Client: Which surface of the target does this minibinder cover? The target is an HPt domain-containing protein from Bacteroidota.

Target sequence: MVDRNNFRETYQIFDQDVIIEIINIYIDEYPEKLEKLARNIQERDLKSLRFNVHNLKGVLSNFSAPEAFEMIRNFEKMVVDLLEGNIQDLDETVFENQLSEIKTAVIKVGEELKTIKQEMEKGEFNFHPNG

Starting binder: DEEEIARKLRELLEEAAAIEQSLSSLNSREKRLIRRMARQVRDAARSVLDNVSHGRESQSEAIDILEKLKRSVDIVRWLIDFLSN

Structure prediction before any mutation:
Amino acid sequence: MVDRNNFRETYQIFDQDVIIEIINIYIDEYPEKLEKLARNIQERDLKSLRFNVHNLKGVLSNFSAPEAFEMIRNFEKMVVDLLEGNIQDLDETVFENQLSEIKTAVIKVGEELKTIKQEMEKGEFNFHPNG
Amino acid sequence: DEEEIARKLRELLEEAAAIEQSLSSLNSREKRLIRRMARQVRDAARSVLDNVSHGRESQSEAIDILEKLKRSVDIVRWLIDFLSN
Repeated sequence: MVDRNNFRETYQIFDQDVIIEIINIYIDEYPEKLEKLARNIQERDLKSLRFNVHNLKGVLSNFSAPEAFEMIRNFEKMVVDLLEGNIQDLDETVFENQLSEIKTAVIKVGEELKTIKQEMEKGEFNFHPNG
Repeated sequence: DEEEIARKLRELLEEAAAIEQSLSSLNSREKRLIRRMARQVRDAARSVLDNVSHGRESQSEAIDILEKLKRSVDIVRWLIDFLSN
């Protein structure tokens, strides 16, 4: 899910303890972000759903996770289409299935970021792999 | 072209400063993190500007670092938005 080379290039100007704190924020916060999406679907609160999906989409872009980003972008488009009247019916099964896929991807990004964090804490994450 | 690179670097410095003005919705710990990130972006931008002006970096090196700094600013903006949700 996470492109490690792009991650290295993106975060190389920041101190290691800053990068670790950013990772910890993602890990600590994503469960609540996912619960909000589930609740928004159950309550048919599409305006909040659009807002919270858009927020999560930015996260996946910034952790170099292009496949997960595409999943959430497609989900956001479906929510926007429903709000704008381009789609007339909310199919809760479709929304819940797509949310399940997004949840799996968000968890996997989290696990890959934990691995990167552990490597940094051990001095094993190299921003300039050397010859 | 050296003038264009310097202009883009000054724009990044202004953008980082503007970010620091937009933190009212964040708690104290979050504000400290964002300010530290913005300072690291600014320090890096000033360093590149100084190195170019003293002939210690080529235009090609300066452009590469400029693109990395632009992505770093995007990360700061995203993190503010994520924390503010």

Consultant: It covers a mostly helical face and an adjoining loop. The binder's helix 2 lies over the target's hydrophobic I13, F14, V18 and I22 and acidic D15, D17 and E21. Helix 3 runs from the target's T10 past N62 toward K33. Every structure and outcome here is computed, and none has been confirmed by experiment. Each candidate is compared with the parent, the best design so far.

Client: What does R36G do in helix 2?

Consultant: Computed binding goes down. The arginine forms salt bridges with the target's D15 and D17 and rests against V18, while glycine makes no lasting contact. Losing that charge pairing probably hurts, and glycine may also loosen the helix.

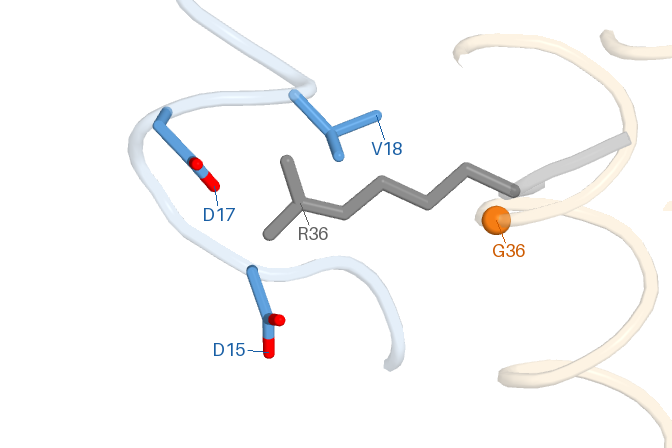
R36G beside the target's D15, D17 and V18, with the old side chain gray, the new one orange and target residues blue. In every panel, a dashed line is a polar contact in that particular model; the text goes by what most predictions agree on, which may be fewer bonds.

Client: And Q40N, a turn further along?

Consultant: It scores level with the parent. The shorter amide still touches the target's F14 and hydrogen bonds to both the side chain and backbone of D15, so either length seems adequate. The parent stays.

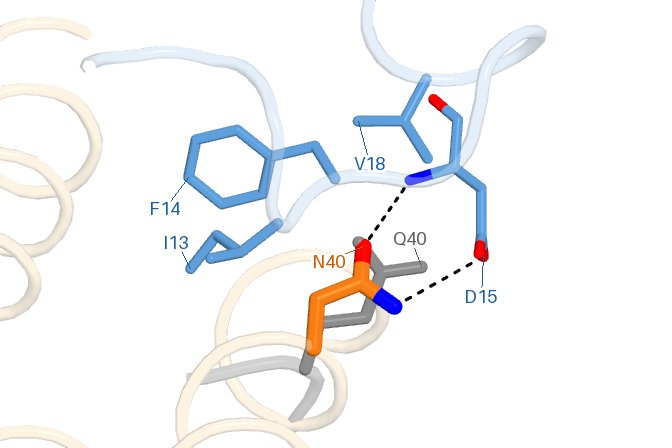
Q40N with the target's I13, F14, D15 and V18.

Client: How does L33A fare?

Consultant: This candidate underperforms in silico. Leucine leans on the target's E21, whereas alanine only grazes V18, E21, I22 and I25. A methyl group is probably too small to cover that largely nonpolar patch.

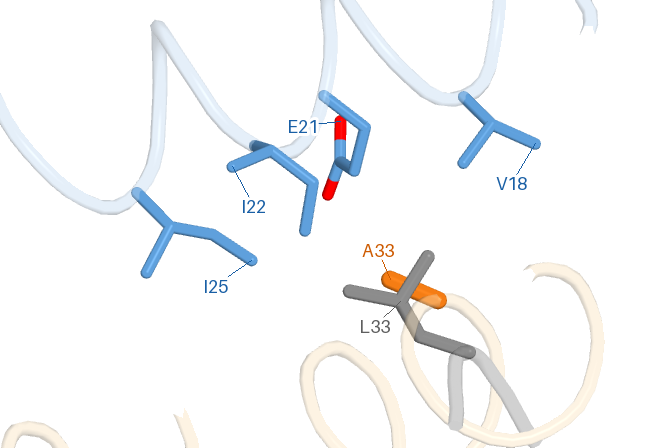
L33A with the target's V18, E21, I22 and I25.

Client: What about D81E, in helix 3?

Consultant: Computed binding holds steady, and the change is not kept. Either acid merely brushes the target's N55, so the extra length finds little to do.

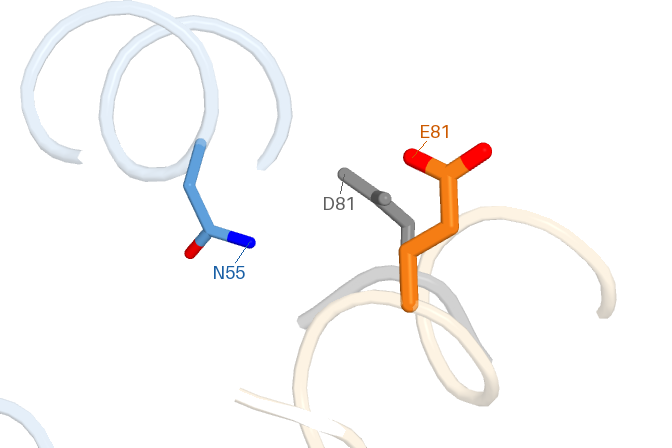
D81E near the target's N55.

Client: How about L33F+S72A+I75L+F82L?

Consultant: Together they score below the parent. F33 spreads over the target's V18, E21, I22 and I25, and L75 trades T10 for F14 and N62, but A72 lets go of I13. L82 retains only the target's E29, giving up I25, K33 and V59. The missing ring is a plausible cause, though no change is isolated.

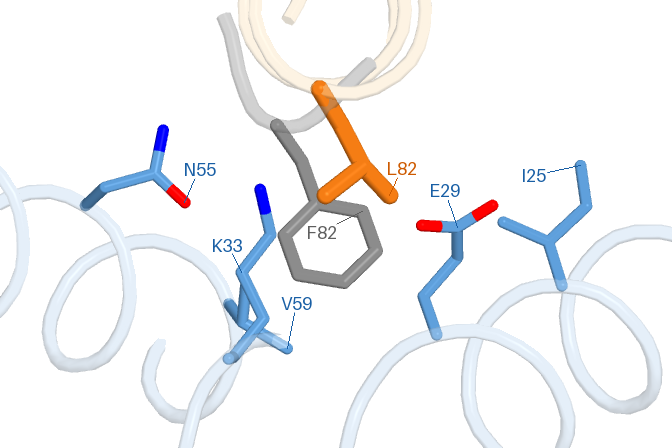
F82L with the target's I25, E29, K33 and V59.

Client: What happens with W78N?

Consultant: Computed binding goes up, and this becomes the parent. Tryptophan lies against the target's G58, V59, N62 and F63. Asparagine still touches G58 and adds hydrogen bonds to its backbone, to S61 and to N62. This spot offers polar partners, which a compact amide apparently satisfies better than a bulky ring.

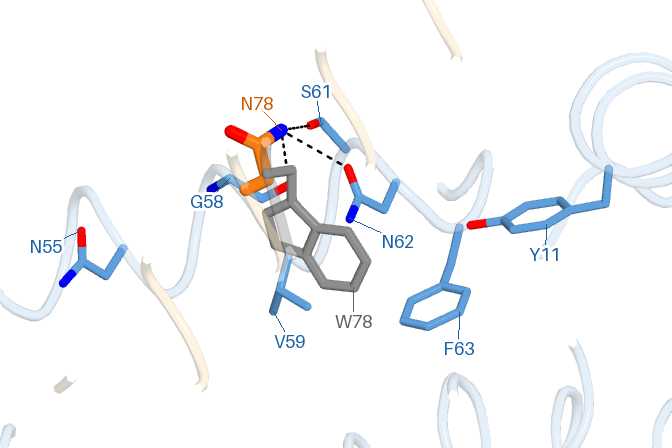
W78N with the target's G58, V59, S61, N62 and F63.

Client: On that parent, what of M37L+L69F+D81Q+N85M?

Consultant: The set is expected to reduce affinity. L37 keeps methionine's partners, the target's F14, V18 and I22, while F69 settles onto I13 and Q81 onto N55. M85 leaves F51 for K33, N52, N55 and L56. With so much contact added, the interface offers no clear reason for the drop.

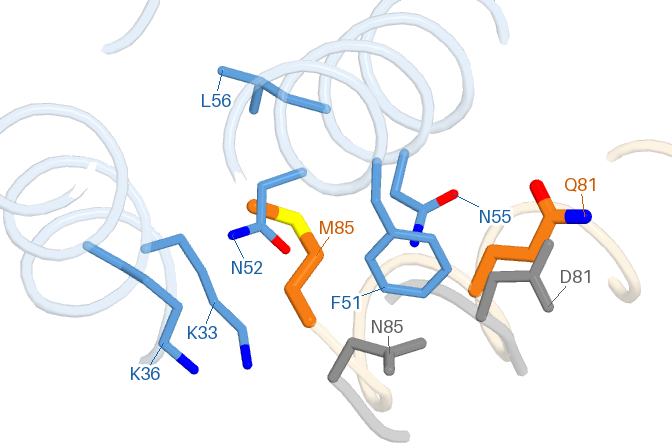
N85M and D81Q with the target's K33, F51, N52, N55 and L56.

Client: And R71F+S72K+L79M+L83F?

Consultant: It scores below the parent. F71 stays on the target's T10 but cannot make arginine's hydrogen bonds to T10, S61 and S64. K72 leaves F14 for T10, I13 and a salt bridge with E9. M79 reaches I22, and F83 remains on I25. Lost hydrogen bonds or crowding at position 72 could each contribute.

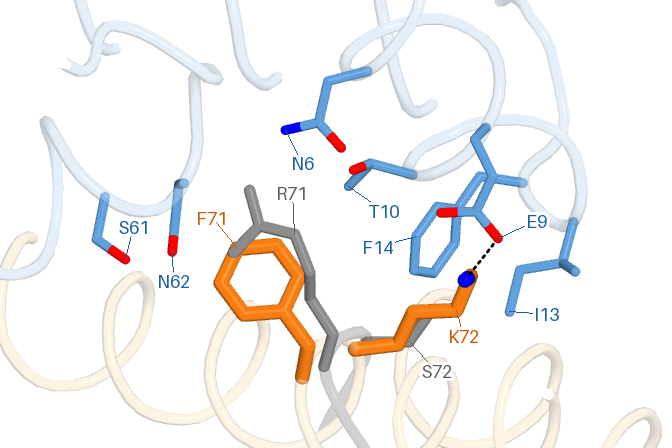
R71F and S72K with the target's E9, T10, I13, F14 and S61.

Client: Where does L33T+M37F+Q40M+D81A land?

Consultant: Computed binding goes down. M40 touches the target's F14, D15 and V18, but without an amide it loses the hydrogen bonds to D15. T33 slips off V18, F37 keeps the same partners, and A81 makes a backbone hydrogen bond with N55. Leaving D15 less well paired may matter, although these changes cannot be separated.

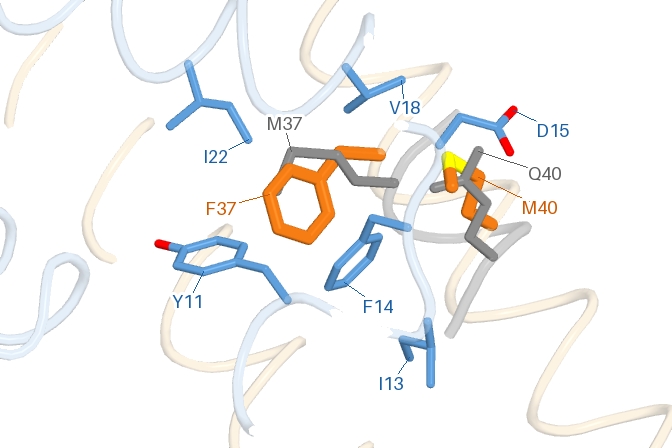
Q40M and M37F with the target's F14, D15, V18 and I22.

Client: What does L33V do alone?

Consultant: It ties with the parent in silico and is not adopted. Valine stays on the target's E21 and exchanges V18 for I25. Unlike alanine, it seems large enough to cover the patch.

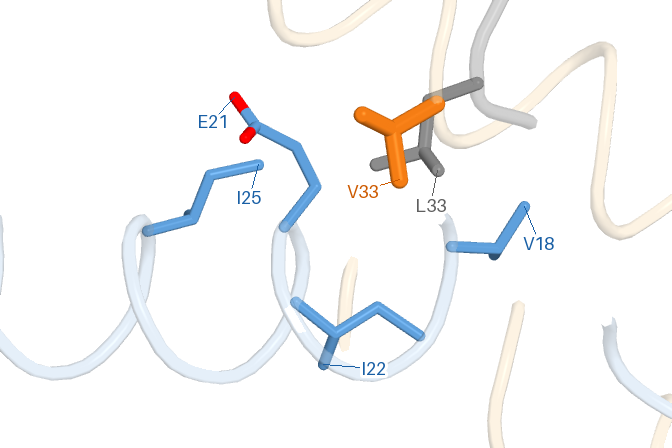
L33V with the target's V18, E21, I22 and I25.

Client: And S28P+L33V+Q40N+K68L?

Consultant: This candidate outperforms the parent in silico and replaces it, carrying all four changes forward. K68 hardly reaches the target's E9 and Q12, whereas L68 nestles against T10, Q12 and I13. V33 again shifts toward I25, and N40 keeps the hydrogen bonds to D15. Since L33V and Q40N are each neutral alone, the new nonpolar contact at 68 is a tempting explanation. However, P28, which makes no lasting target contact, could act through the binder's shape.

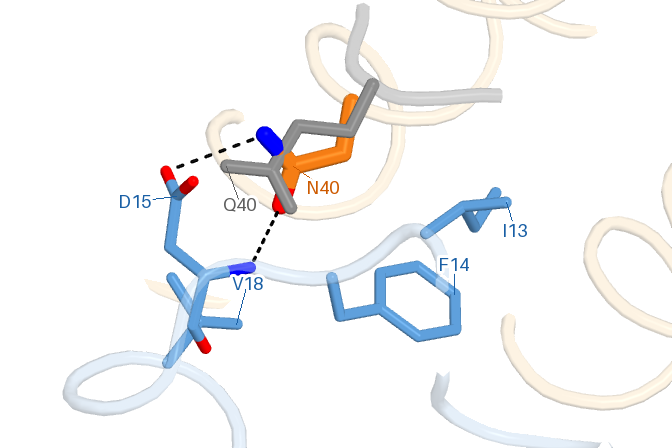
Q40N with the target's I13, F14, D15 and V18.

Client: What is the effect of S72Y?

Consultant: Computed binding goes down sharply. Tyrosine keeps serine's contacts with the target's I13 and F14 and adds T10, but the binder's V41 and A44 lose I13, and L68 loses Q12. The large ring probably wedges a close-fitting region apart.

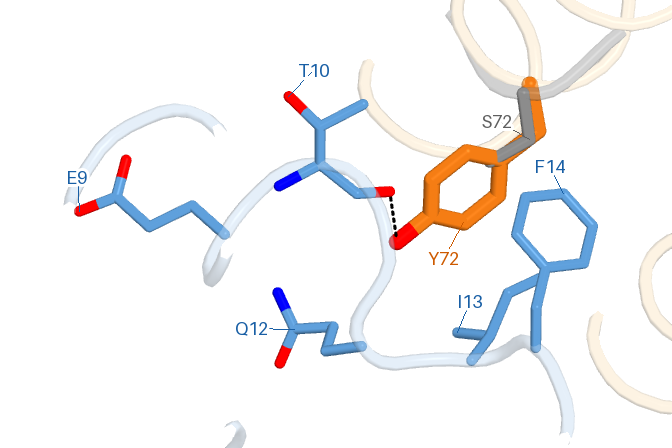
S72Y with the target's T10, Q12, I13 and F14.

Client: And V76L?

Consultant: It scores about the same, so the parent stays. Neither side chain makes lasting contact with the target, which fits the small nonpolar swap going unnoticed.

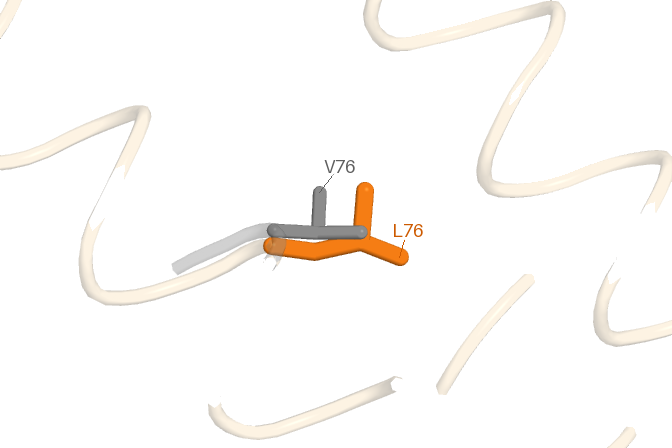
V76L, with no target residue near enough to be drawn.

Client: How does R29K+V41I+I75L+F82L compare?

Consultant: It scores far below the parent. K29 keeps the salt bridge to the target's E21 but not D28, and I41 stays on I13 and F14. L75 loses T10 and a backbone hydrogen bond to N62, while L82 loses the target's Y26 and E29. These conservative swaps thin the interface in several places, and their costs may add up.

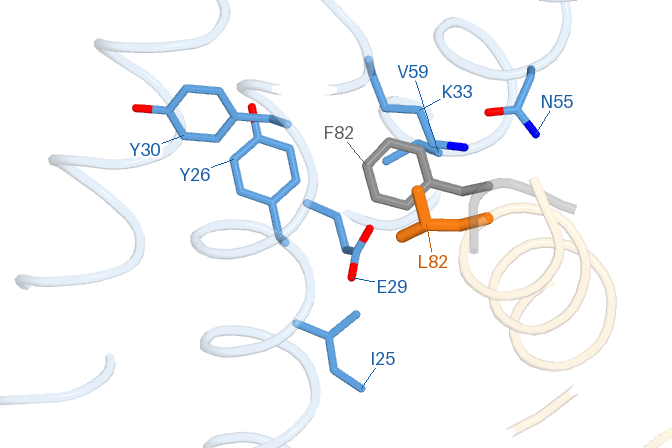
F82L with the target's Y26, E29, K33 and V59.

Client: What about R29H+L68H+N78L+N85F?

Consultant: This combination is expected to reduce affinity. H29 rests on the target's E21 and I25 without salt bridges. H68 gives up Q12 and I13 while gaining a hydrogen bond to the E9 backbone, and L78 loses the hydrogen bonds to G58 and N62. F85 spreads over K33, K36, N52, N55 and L56, apparently without compensating. Changes at 68 and 78 are reasonable suspects, but neither is isolated.

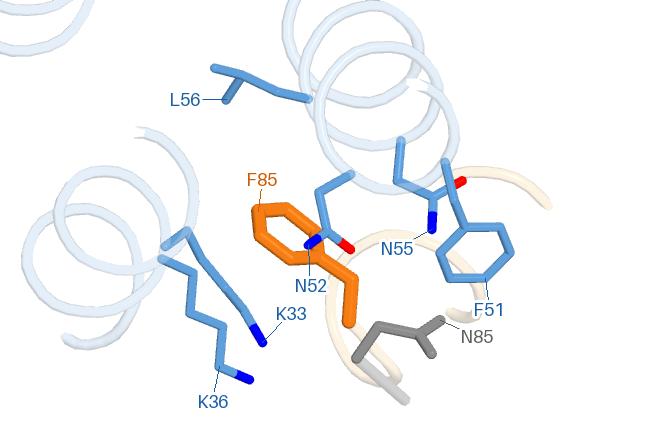
N85F with the target's K33, K36, N52, N55 and L56.

Client: And E30Y?

Consultant: Computed binding is essentially unchanged, and the parent stands. The binder's E30 sits near the like-charged E29 of the target. Tyrosine removes that pairing, hydrogen bonds to E29 and touches I25. The contacts look friendlier and do not explain the flat result.

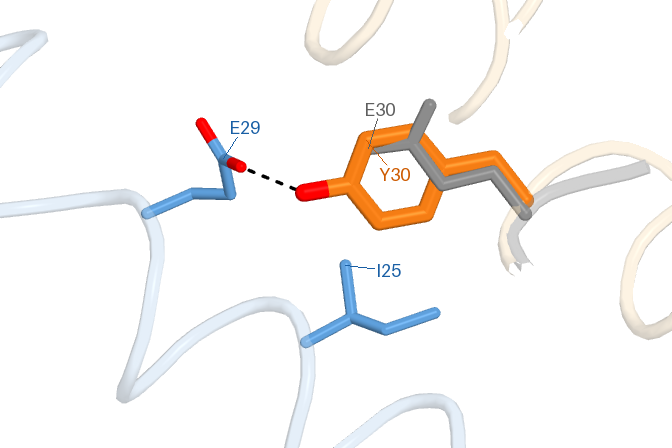
E30Y with the target's I25 and E29.

Client: What comes of R29K+N78D+F82L+L83K?

Consultant: It underperforms by a wide margin in silico. D78 still hydrogen bonds to the target's N62 but loses G58, perhaps because a carboxylate cannot donate to a backbone carbonyl. K29 again drops D28, and L82 drops Y26. K83 gains a salt bridge with the target's E29 but puts charge beside nonpolar I25. Any of these could share the blame.

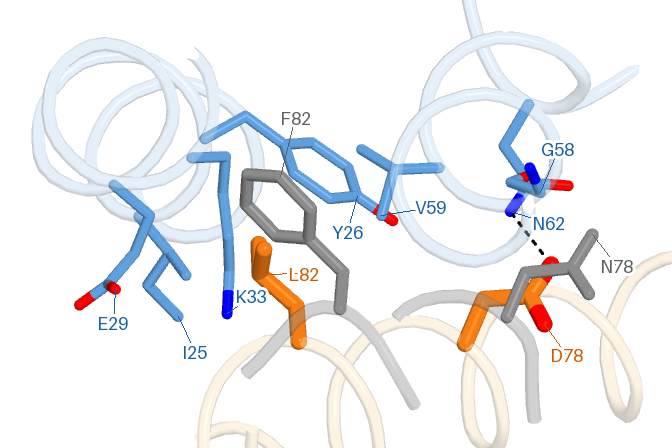
F82L and N78D with the target's Y26, E29, K33, G58 and N62.

Client: How does A6I+R29E+E57I+R71I do?

Consultant: It scores on a par with the parent and is not kept. Binder positions 6 and 57 stay clear of the target, and I71 only skims T10, where arginine rests. The binder's new E29 forfeits the salt bridges to the target's E21 and D28 and sits near E21's like charge. Those bridges may matter little, or new contacts may offset them: the binder's L79 and F82 reach I25, and N78 regains S61.

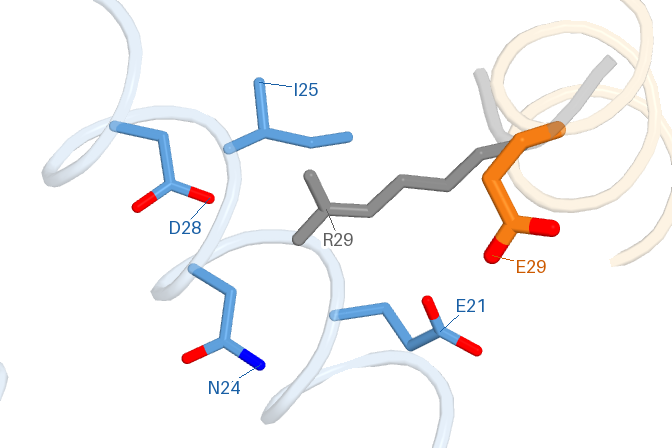
R29E with the target's E21, I25 and D28.

Client: And D64H?

Consultant: Computed binding barely moves, so the parent stays. Neither residue at this helix 3 position holds a contact with the target.

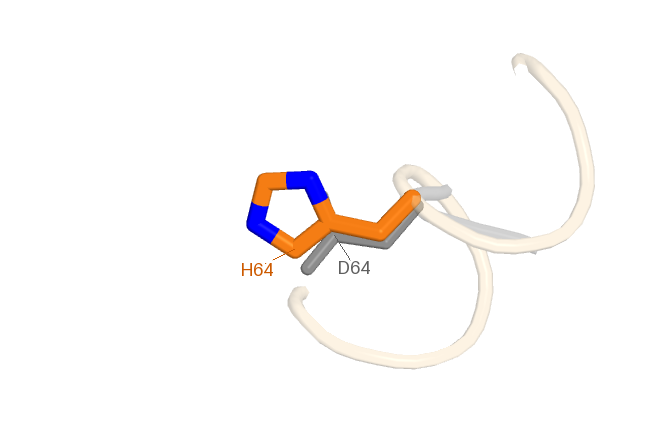
D64H, with no target residue close enough to be shown.

Client: Which design is best overall?

Consultant: The one carrying W78N and S28P+L33V+Q40N+K68L. It scores far above the start, and its interface is predicted with confidence.

Final binder: DEEEIARKLRELLEEAAAIEQSLSSLNPREKRVIRRMARNVRDAARSVLDNVSHGRESQSEAIDILELLKRSVDIVRNLIDFLSN

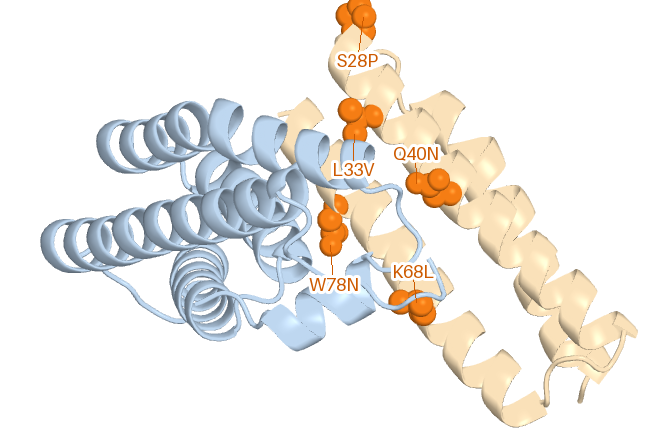
The final complex, with the target pale blue, the binder pale orange and side chains that differ from the start as orange spheres.

Client: What does this target want from a binder?

Consultant: The predictions favor close nonpolar contact bordered by well-matched polar groups. On the binder's helix 2, that means arginine at 36 for the target's D15 and D17, and leucine or valine at 33 over E21 and its nonpolar neighbors. Either amide serves at 40 against D15, while M37 and V41 cover F14.

On helix 3, they favor a small serine at 72 against the target's I13 and F14, and asparagine at 78 for G58 and N62. Leucine at 68, isoleucine at 75 and phenylalanine at 82 look worth keeping, though that evidence comes only from combined changes. Every candidate with F82L scores below its parent.

They disfavor glycine at 36, alanine at 33, tryptophan at 78 and especially tyrosine at 72. The single changes at binder positions 30, 64, 76 and 81 make little difference, and added contact alone does not reliably raise predicted affinity.